The target is the bacterial large ribosomal subunit protein uL22.

Target sequence: MEGKAISRYVRSSPRRARLVADLVRGLPVEEAYAVLQYCRKRAATPVLKTLRSAVSNALSSAGTLQLRVEDLRIAELRIDEGPSLKRFRAMSMGRVGRVRRRTSHITVVVTSATGRV

Starting binder: MPFYLSMSKEEFKEFVQGQIDFILSEYDYYVDWADEEDKEETKREIKESVADLLEMIKMWLEKHQ

Predicted starting complex, target first:
Amino acid sequence: MEGKAISRYVRSSPRRARLVADLVRGLPVEEAYAVLQYCRKRAATPVLKTLRSAVSNALSSAGTLQLRVEDLRIAELRIDEGPSLKRFRAMSMGRVGRVRRRTSHITVVVTSATGRV
Amino acid sequence: MPFYLSMSKEEFKEFVQGQIDFILSEYDYYVDWADEEDKEETKREIKESVADLLEMIKMWLEKHQ
């Protein structure tokens, strides 16, 4: 059984998001929850929220009395680069004083160890 | 002189669109992803971005009567 979620245009640099993703890639979902909940990095929040969505999708899709969070592991956790956005202050003198934001797309797939999708 | 004041009409329209895209991205982050601490910071950024954009448009129009 499989659950997937994608979070697009998240304001988190791909580099920072990948560092968080690397901490939990491939773990059982319950272990990943513990790591992400105590992780002090800002990118942990969107990764955790995307993981929770993937889990919810898996449980909903299964429609089964026996599929539980304890049965799930992270099968895929991918961070793709999103667009880089910028804005300028009204008195900006070219590139000095610009504000830049990097974005990421976060993909999480969870699957059961006992079920095939 | 702020650099955007020398832009042509077409250049300035594209510049404005870029500022709008930034604001909408910050809005999406505020609504969908920000935790409590980030929400206040993001809201402040949105307000500043909007104020800056309005001032830039006003100044450009005044310069190019």

All structures and outcomes here are computed predictions, and none comes from an experiment.

Problem: Binder Glu45, in helix 2, forms salt bridges with target Arg87 and Arg101. What does E45D do?

Solution: The calculation strongly disfavors it, finding no reliable binding mode. Aspartate keeps the charge but may be too short to reach both arginines. The starting design remains the running best.

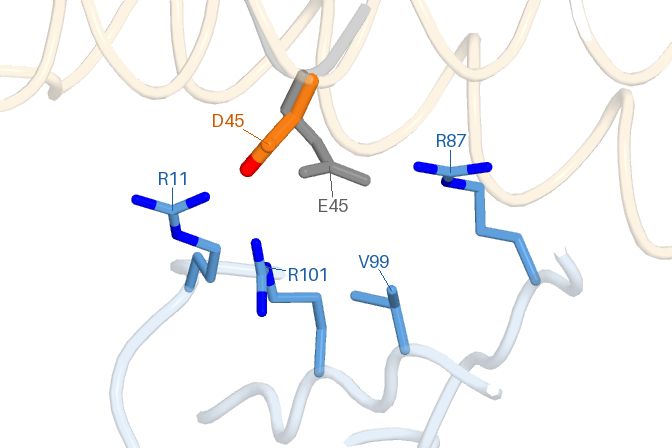
E45D on the earlier pose near target Arg87 and Arg101, with the old side chain gray, the new orange and target residues blue. Each close-up shows one of several predicted models, with close polar atoms joined by dashes; the text follows the consensus of the predictions, so the two can differ.

Problem: Binder Glu55, also in helix 2, rests against target Ala90. How does E55D fare?

Solution: It is a large predicted loss, with no dependable placement. That modest contact hardly explains the result, though aspartate is shorter and less suited to a helix.

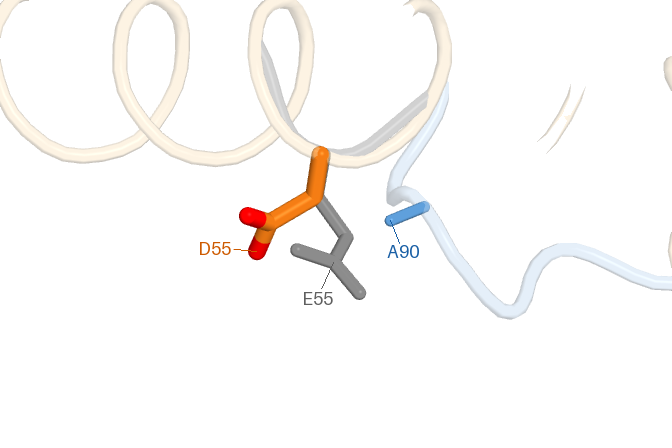
E55D on the earlier pose beside target Ala90.

Problem: Binder Glu41 pairs with target Arg42. What follows from E41W?

Solution: The calculation disfavors it. The binder changes pose, and its Trp41 only grazes target Met93. A bulky, uncharged ring may fit poorly at the original polar site.

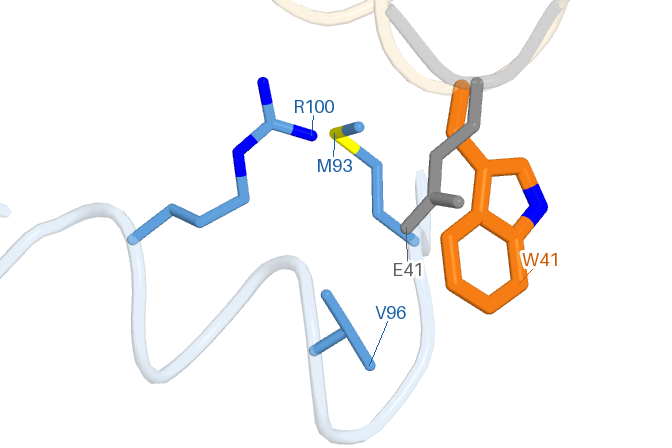
E41W in the new pose near target Met93, Val96 and Arg100.

Problem: Binder Glu48 forms a salt bridge with target Arg87. What about E48W?

Solution: This is a predicted loss. The binder sits differently, with its Trp48 against target Arg89. Tryptophan can stack on arginine, but that apparently does not compensate for the original arrangement.

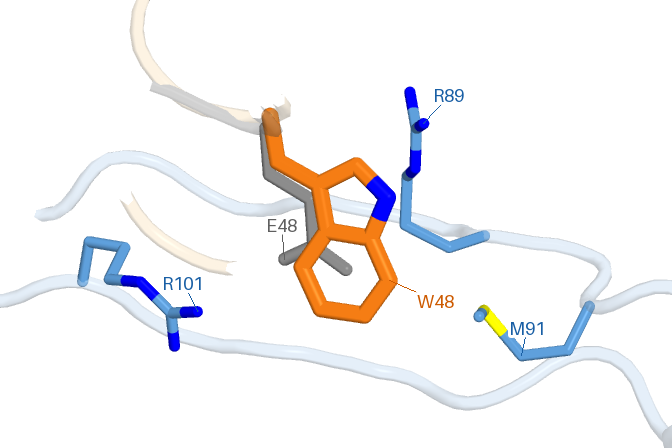
E48W in the new pose near target Arg89, Met91 and Arg101.

Problem: Binder Trp33 lies against target Ser7, Val10, Pro46 and Lys49. Binder Glu45 bridges arginines, while its Glu55 and Met56 meet target Ala90, with Met56 also on target Phe88. How does W33F/E45L/E55L/M56I compare?

Solution: It is heavily disfavored by the calculation, and no clear complex emerges. Removing two acids facing a basic target may hurt, but no mutation is isolated.

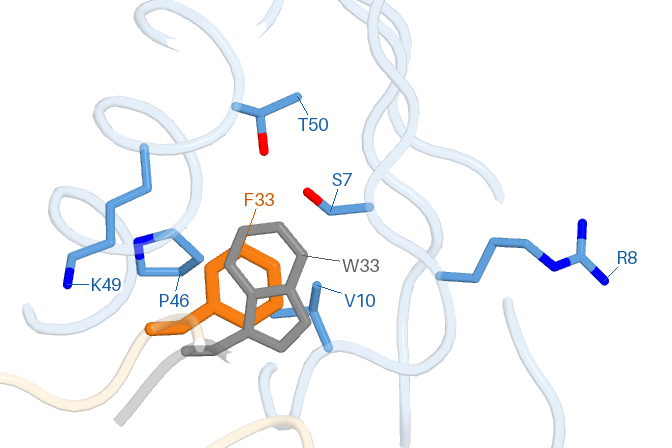
W33F near target Ser7, Val10, Pro46 and Lys49.

Problem: Binder Phe15 touches target Phe88, binder Glu26 pairs with target Arg11 and Arg101, and binder Met59 meets target Met91. The binder's loop residue Asp35 has no lasting contact. What does F15Y/E26R/D35P/M59V bring?

Solution: A large predicted loss results, with the docking uncertain. Placing a positive charge beside two arginines is one plausible cause.

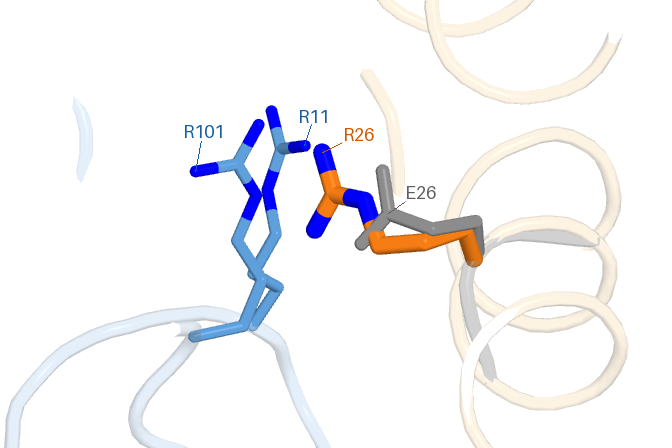
E26R on the earlier pose beside target Arg11 and Arg101.

Problem: Binder Phe22 covers target Leu85, Lys86, Arg87, Val99 and Arg101. Binder Pro2 touches target Met91, binder Trp33 occupies the patch around target Pro46, and binder Ser49 hydrogen-bonds to target Arg87. What happens with P2W/F22D/W33Y/S49W?

Solution: The calculation strongly disfavors the set and cannot place it reliably. Lost aromatic packing at 22 or crowding at 49 could contribute.

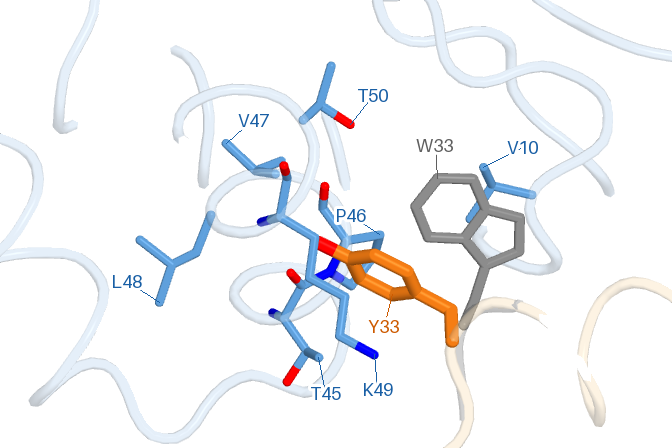
W33Y on the earlier pose near target Val10, Pro46 and Lys49.

Problem: What does F22L do alone, where binder Phe22 spans the target strands carrying Leu85 and Val99?

Solution: The predicted loss is large, leaving no settled pose. Hydrophobicity alone seems insufficient: a flat ring probably covers these strands and their long basic side chains better.

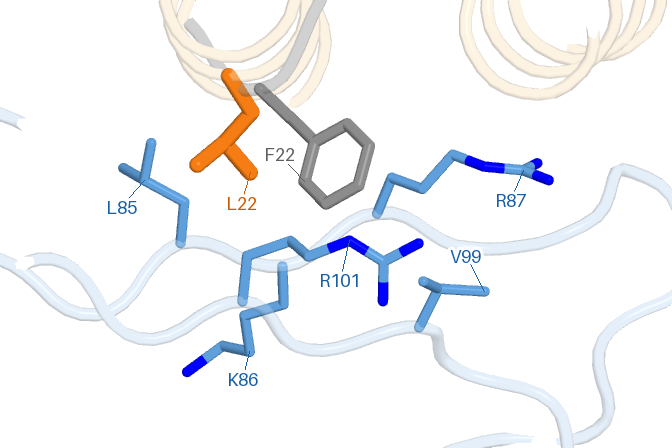
F22L on the earlier pose among target Leu85, Arg87, Val99 and Arg101.

Problem: Binder Phe15, Asp21 and Glu55 respectively contact target Phe88, Leu85 (faintly) and Ala90, while binder Asp35 has no steady partner. How does F15E/D21N/D35P/E55R fare?

Solution: It is sharply disfavored by the calculation, with no trustworthy docking. Losing the contact between phenylalanines may matter, though the other mutations could too.

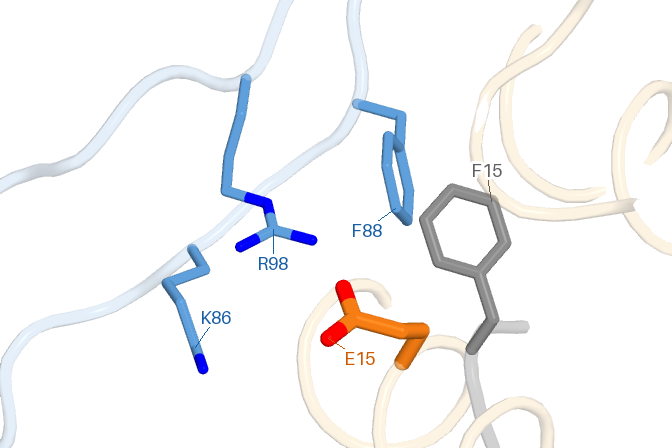
F15E near target Lys86, Phe88 and Arg98.

Problem: Binder Glu45 pairs with target Arg87 and Arg101. What is the effect of E45I?

Solution: It is a predicted loss. In an altered pose, binder Ile45 leans on target Val99. With aspartate also disfavored, this position seems to need both glutamate's charge and its reach.

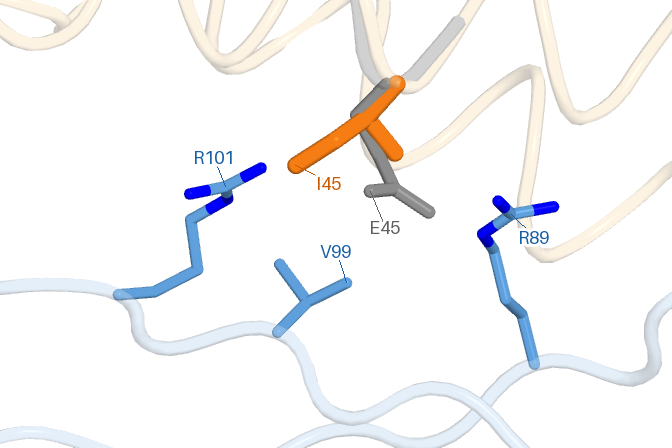
E45I in the new pose near target Arg89, Val99 and Arg101.

Problem: Binder Asp35 lies in the loop between the helices, without a steady target contact. What does D35N do?

Solution: The calculation favors it, and it becomes the running best. Binder Asn35 brushes target Arg42 and Thr45, and binder Glu26 gains packing against target Arg101. The neutral amide may ease repulsion in the binder's acidic loop, but such light contacts leave the reason uncertain.

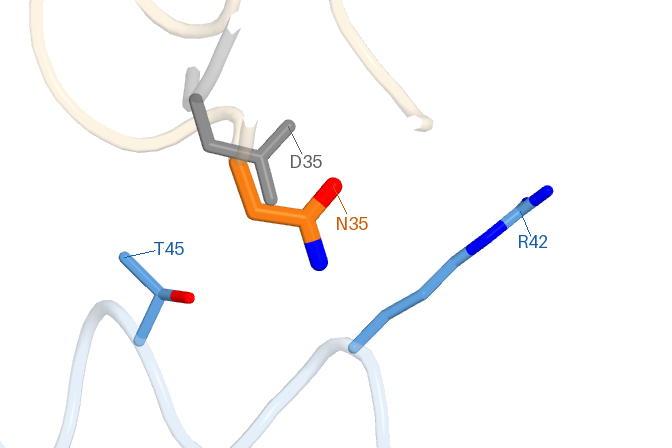
D35N near target Arg42 and Thr45.

Problem: Binder Tyr4 and Gln19 hydrogen-bond to the target backbone at Ala90 and Phe88, respectively. Binder Trp33 covers target Pro46, and binder Glu45 bridges arginines. What comes of Y4L/Q19L/W33V/E45I?

Solution: A large predicted loss follows, without a clear binding mode. These aliphatic side chains cannot make hydrogen bonds or salt bridges, and E45I was already disfavored alone.

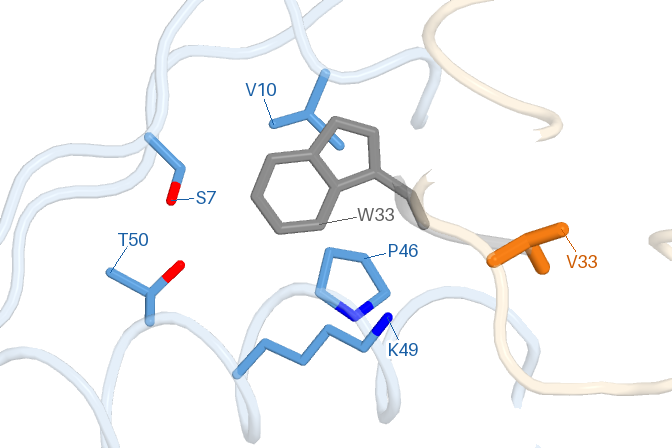
W33V on the earlier pose near target Val10, Pro46 and Lys49.

Problem: Binder Pro2, in the N-terminal loop, rests on target Met91. How does P2G compare?

Solution: It is disfavored by the calculation. Binder Gly2 only skims target Ala90 and Ser92. Proline probably supplies both a nonpolar surface and useful stiffness.

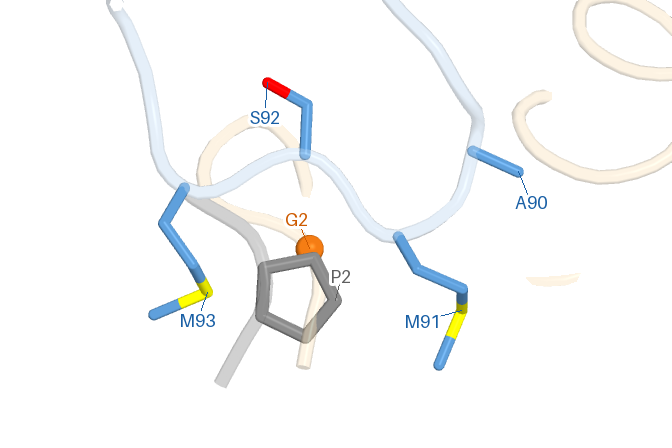
P2G near target Ala90, Met91 and Ser92.

Problem: Binder Phe3 nestles against target Phe88 and Ser92 through Arg95, with a backbone hydrogen bond to Ser92. Binder Tyr29, Glu45 and Met59 meet target Arg11, the Arg87/Arg101 pair and Met91, respectively. What does F3Q/Y29K/E45R/M59F do?

Solution: The calculation strongly disfavors it, leaving the placement unresolved. Likely contributors are the lost ring at 3 and new positive charges facing arginines.

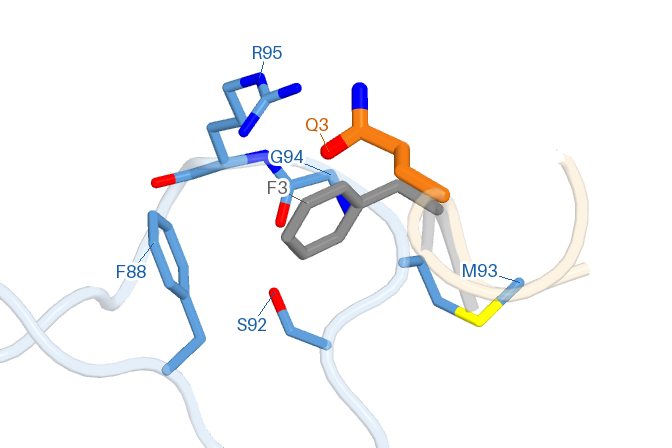
F3Q on the earlier pose beside target Phe88, Ser92 and Met93.

Problem: Binder Tyr4 and Glu55 contact target Ala90, while binder Phe22 and Glu48 both meet target Arg87. What about Y4I/F22R/E48S/E55Q?

Solution: This is a large predicted loss, with no convincing complex. The set removes two acids and puts arginine against a basic patch, so repulsion may contribute.

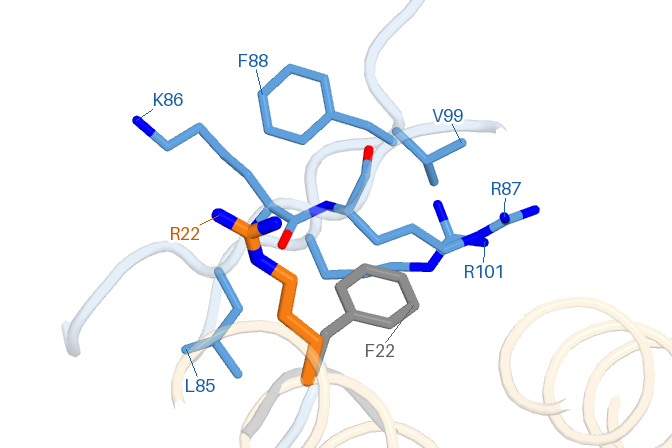
F22R on the earlier pose among target Leu85, Arg87 and Arg101.

Problem: Binder Gln19 and Phe22 lie against target Arg87, binder Asn35 brushes target Arg42 and Thr45, and binder Met59 touches target Met91. How does Q19Y/F22R/N35T/M59V fare?

Solution: It is heavily disfavored by the calculation and has no reliable pose. Replacing binder Phe22 is a suspect, given F22L, though the effects cannot be separated.

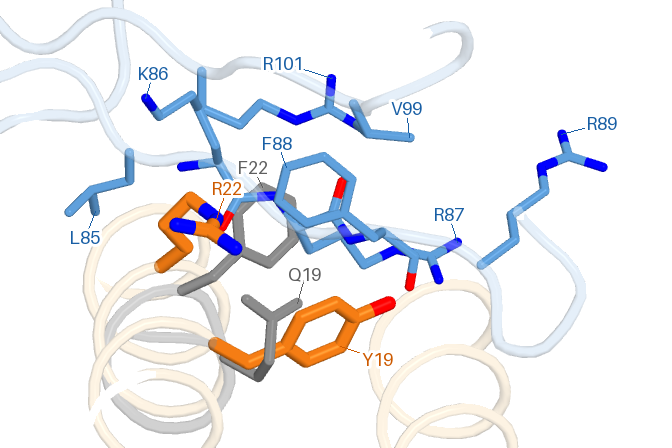
F22R and Q19Y on the earlier pose near target Leu85, Arg87 and Phe88.

Problem: In helix 1, binder Leu24 has no steady partner, binder Ser25 grazes target Leu85, and binder Trp33 covers target Ser7, Val10, Pro46 and Lys49. Binder Glu48 pairs with target Arg87. What does L24R/S25M/W33F/E48D bring?

Solution: It brings a predicted gain and becomes the running best. Binder Met25 packs against target Arg11, Leu85, Arg101 and Thr103, and binder Phe33 keeps the old patch except Ser7. Binder Arg24 has no lasting contact, and its Asp48 only grazes target Arg87.

Elsewhere, binder Thr42 gains a hydrogen bond to target Arg11, binder Glu41 loses its salt bridge, and binder Glu26 loses its packing on target Arg101. Methionine's reach may explain the gain, but no variant isolates it.

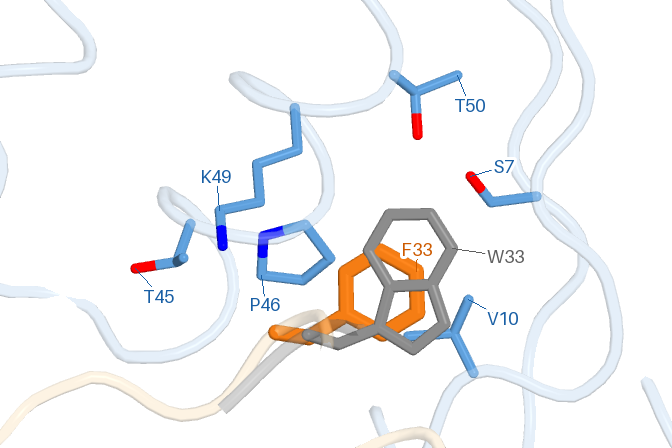
W33F beside target Val10, Pro46 and Lys49.

Problem: Binder Met25 and Phe33 cover the patches around target Leu85 and Pro46. Binder Ser49 hydrogen-bonds to target Arg87, and binder Met59 touches target Met91. What happens with M25A/F33D/S49T/M59F?

Solution: The predicted loss is large. The pose changes, binder Ala25, Asp33 and Phe59 hold no steady contacts, and binder Thr49 merely brushes target Arg11 and Arg101. Stripping two nonpolar anchors together may be responsible.

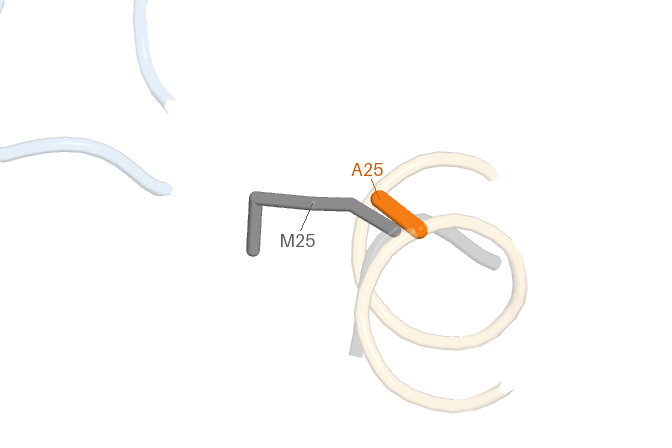
M25A in the new pose, with no target residue close enough to draw.

Problem: Binder Phe22 spans the target strands, binder Tyr29 rests on target Arg11, binder Asp48 grazes target Arg87, and binder Glu55 meets target Ala90. How does F22M/Y29E/D48N/E55D compare?

Solution: The calculation strongly disfavors it and finds no dependable docking. It removes two aromatic rings and includes E55D, already a large predicted loss alone.

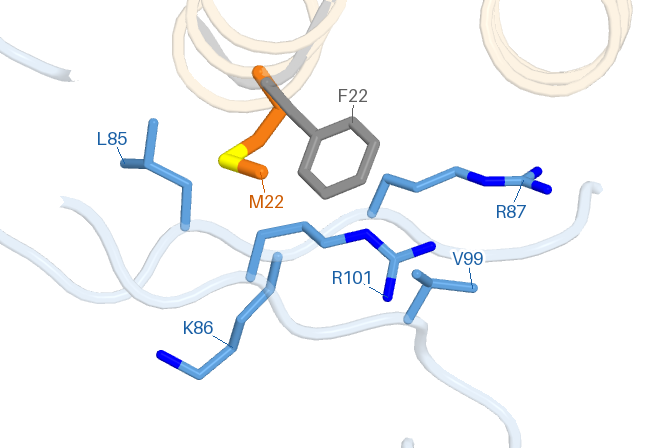
F22M on the earlier pose among target Leu85, Arg87, Val99 and Arg101.

The overall best carries L24R/S25M/W33F/D35N/E48D. It is a large predicted gain over the start, with a confidently modelled interface.

Final binder: MPFYLSMSKEEFKEFVQGQIDFIRMEYDYYVDFANEEDKEETKREIKDSVADLLEMIKMWLEKHQ

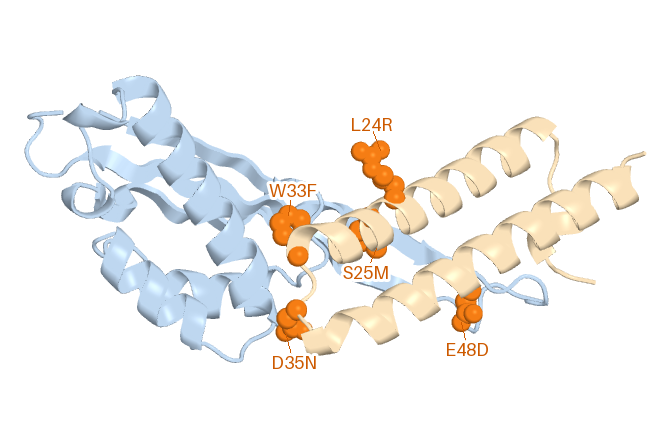
The final complex, with the target pale blue, the binder pale orange and changed side chains as orange spheres.

The predictions favor a binder that combines nonpolar packing with well-placed acids. Binder Phe22 covers the target strands, with Met25 alongside it, and an aromatic ring at binder position 33 covers target Val10, Pro46 and Lys49. Binder Pro2, Phe3, Tyr4, Phe15 and Gln19 hold the target loop from Phe88 to Arg95 through packing and backbone hydrogen bonds. In the final model, binder Glu26 and Glu45 pair with target Arg11 and Arg101, binder Asp52 with target Arg87, and binder Asp38 with target Arg42.

Single mutations support keeping binder Pro2, Phe22, Glu45 and Glu55, and choosing asparagine over aspartate at 35. The calculations argue against shortening those glutamates, removing the ring at 22, or placing tryptophan at 41 or 48. Positive charges facing the target's arginines also look unfavorable, although that evidence comes only from combined mutations.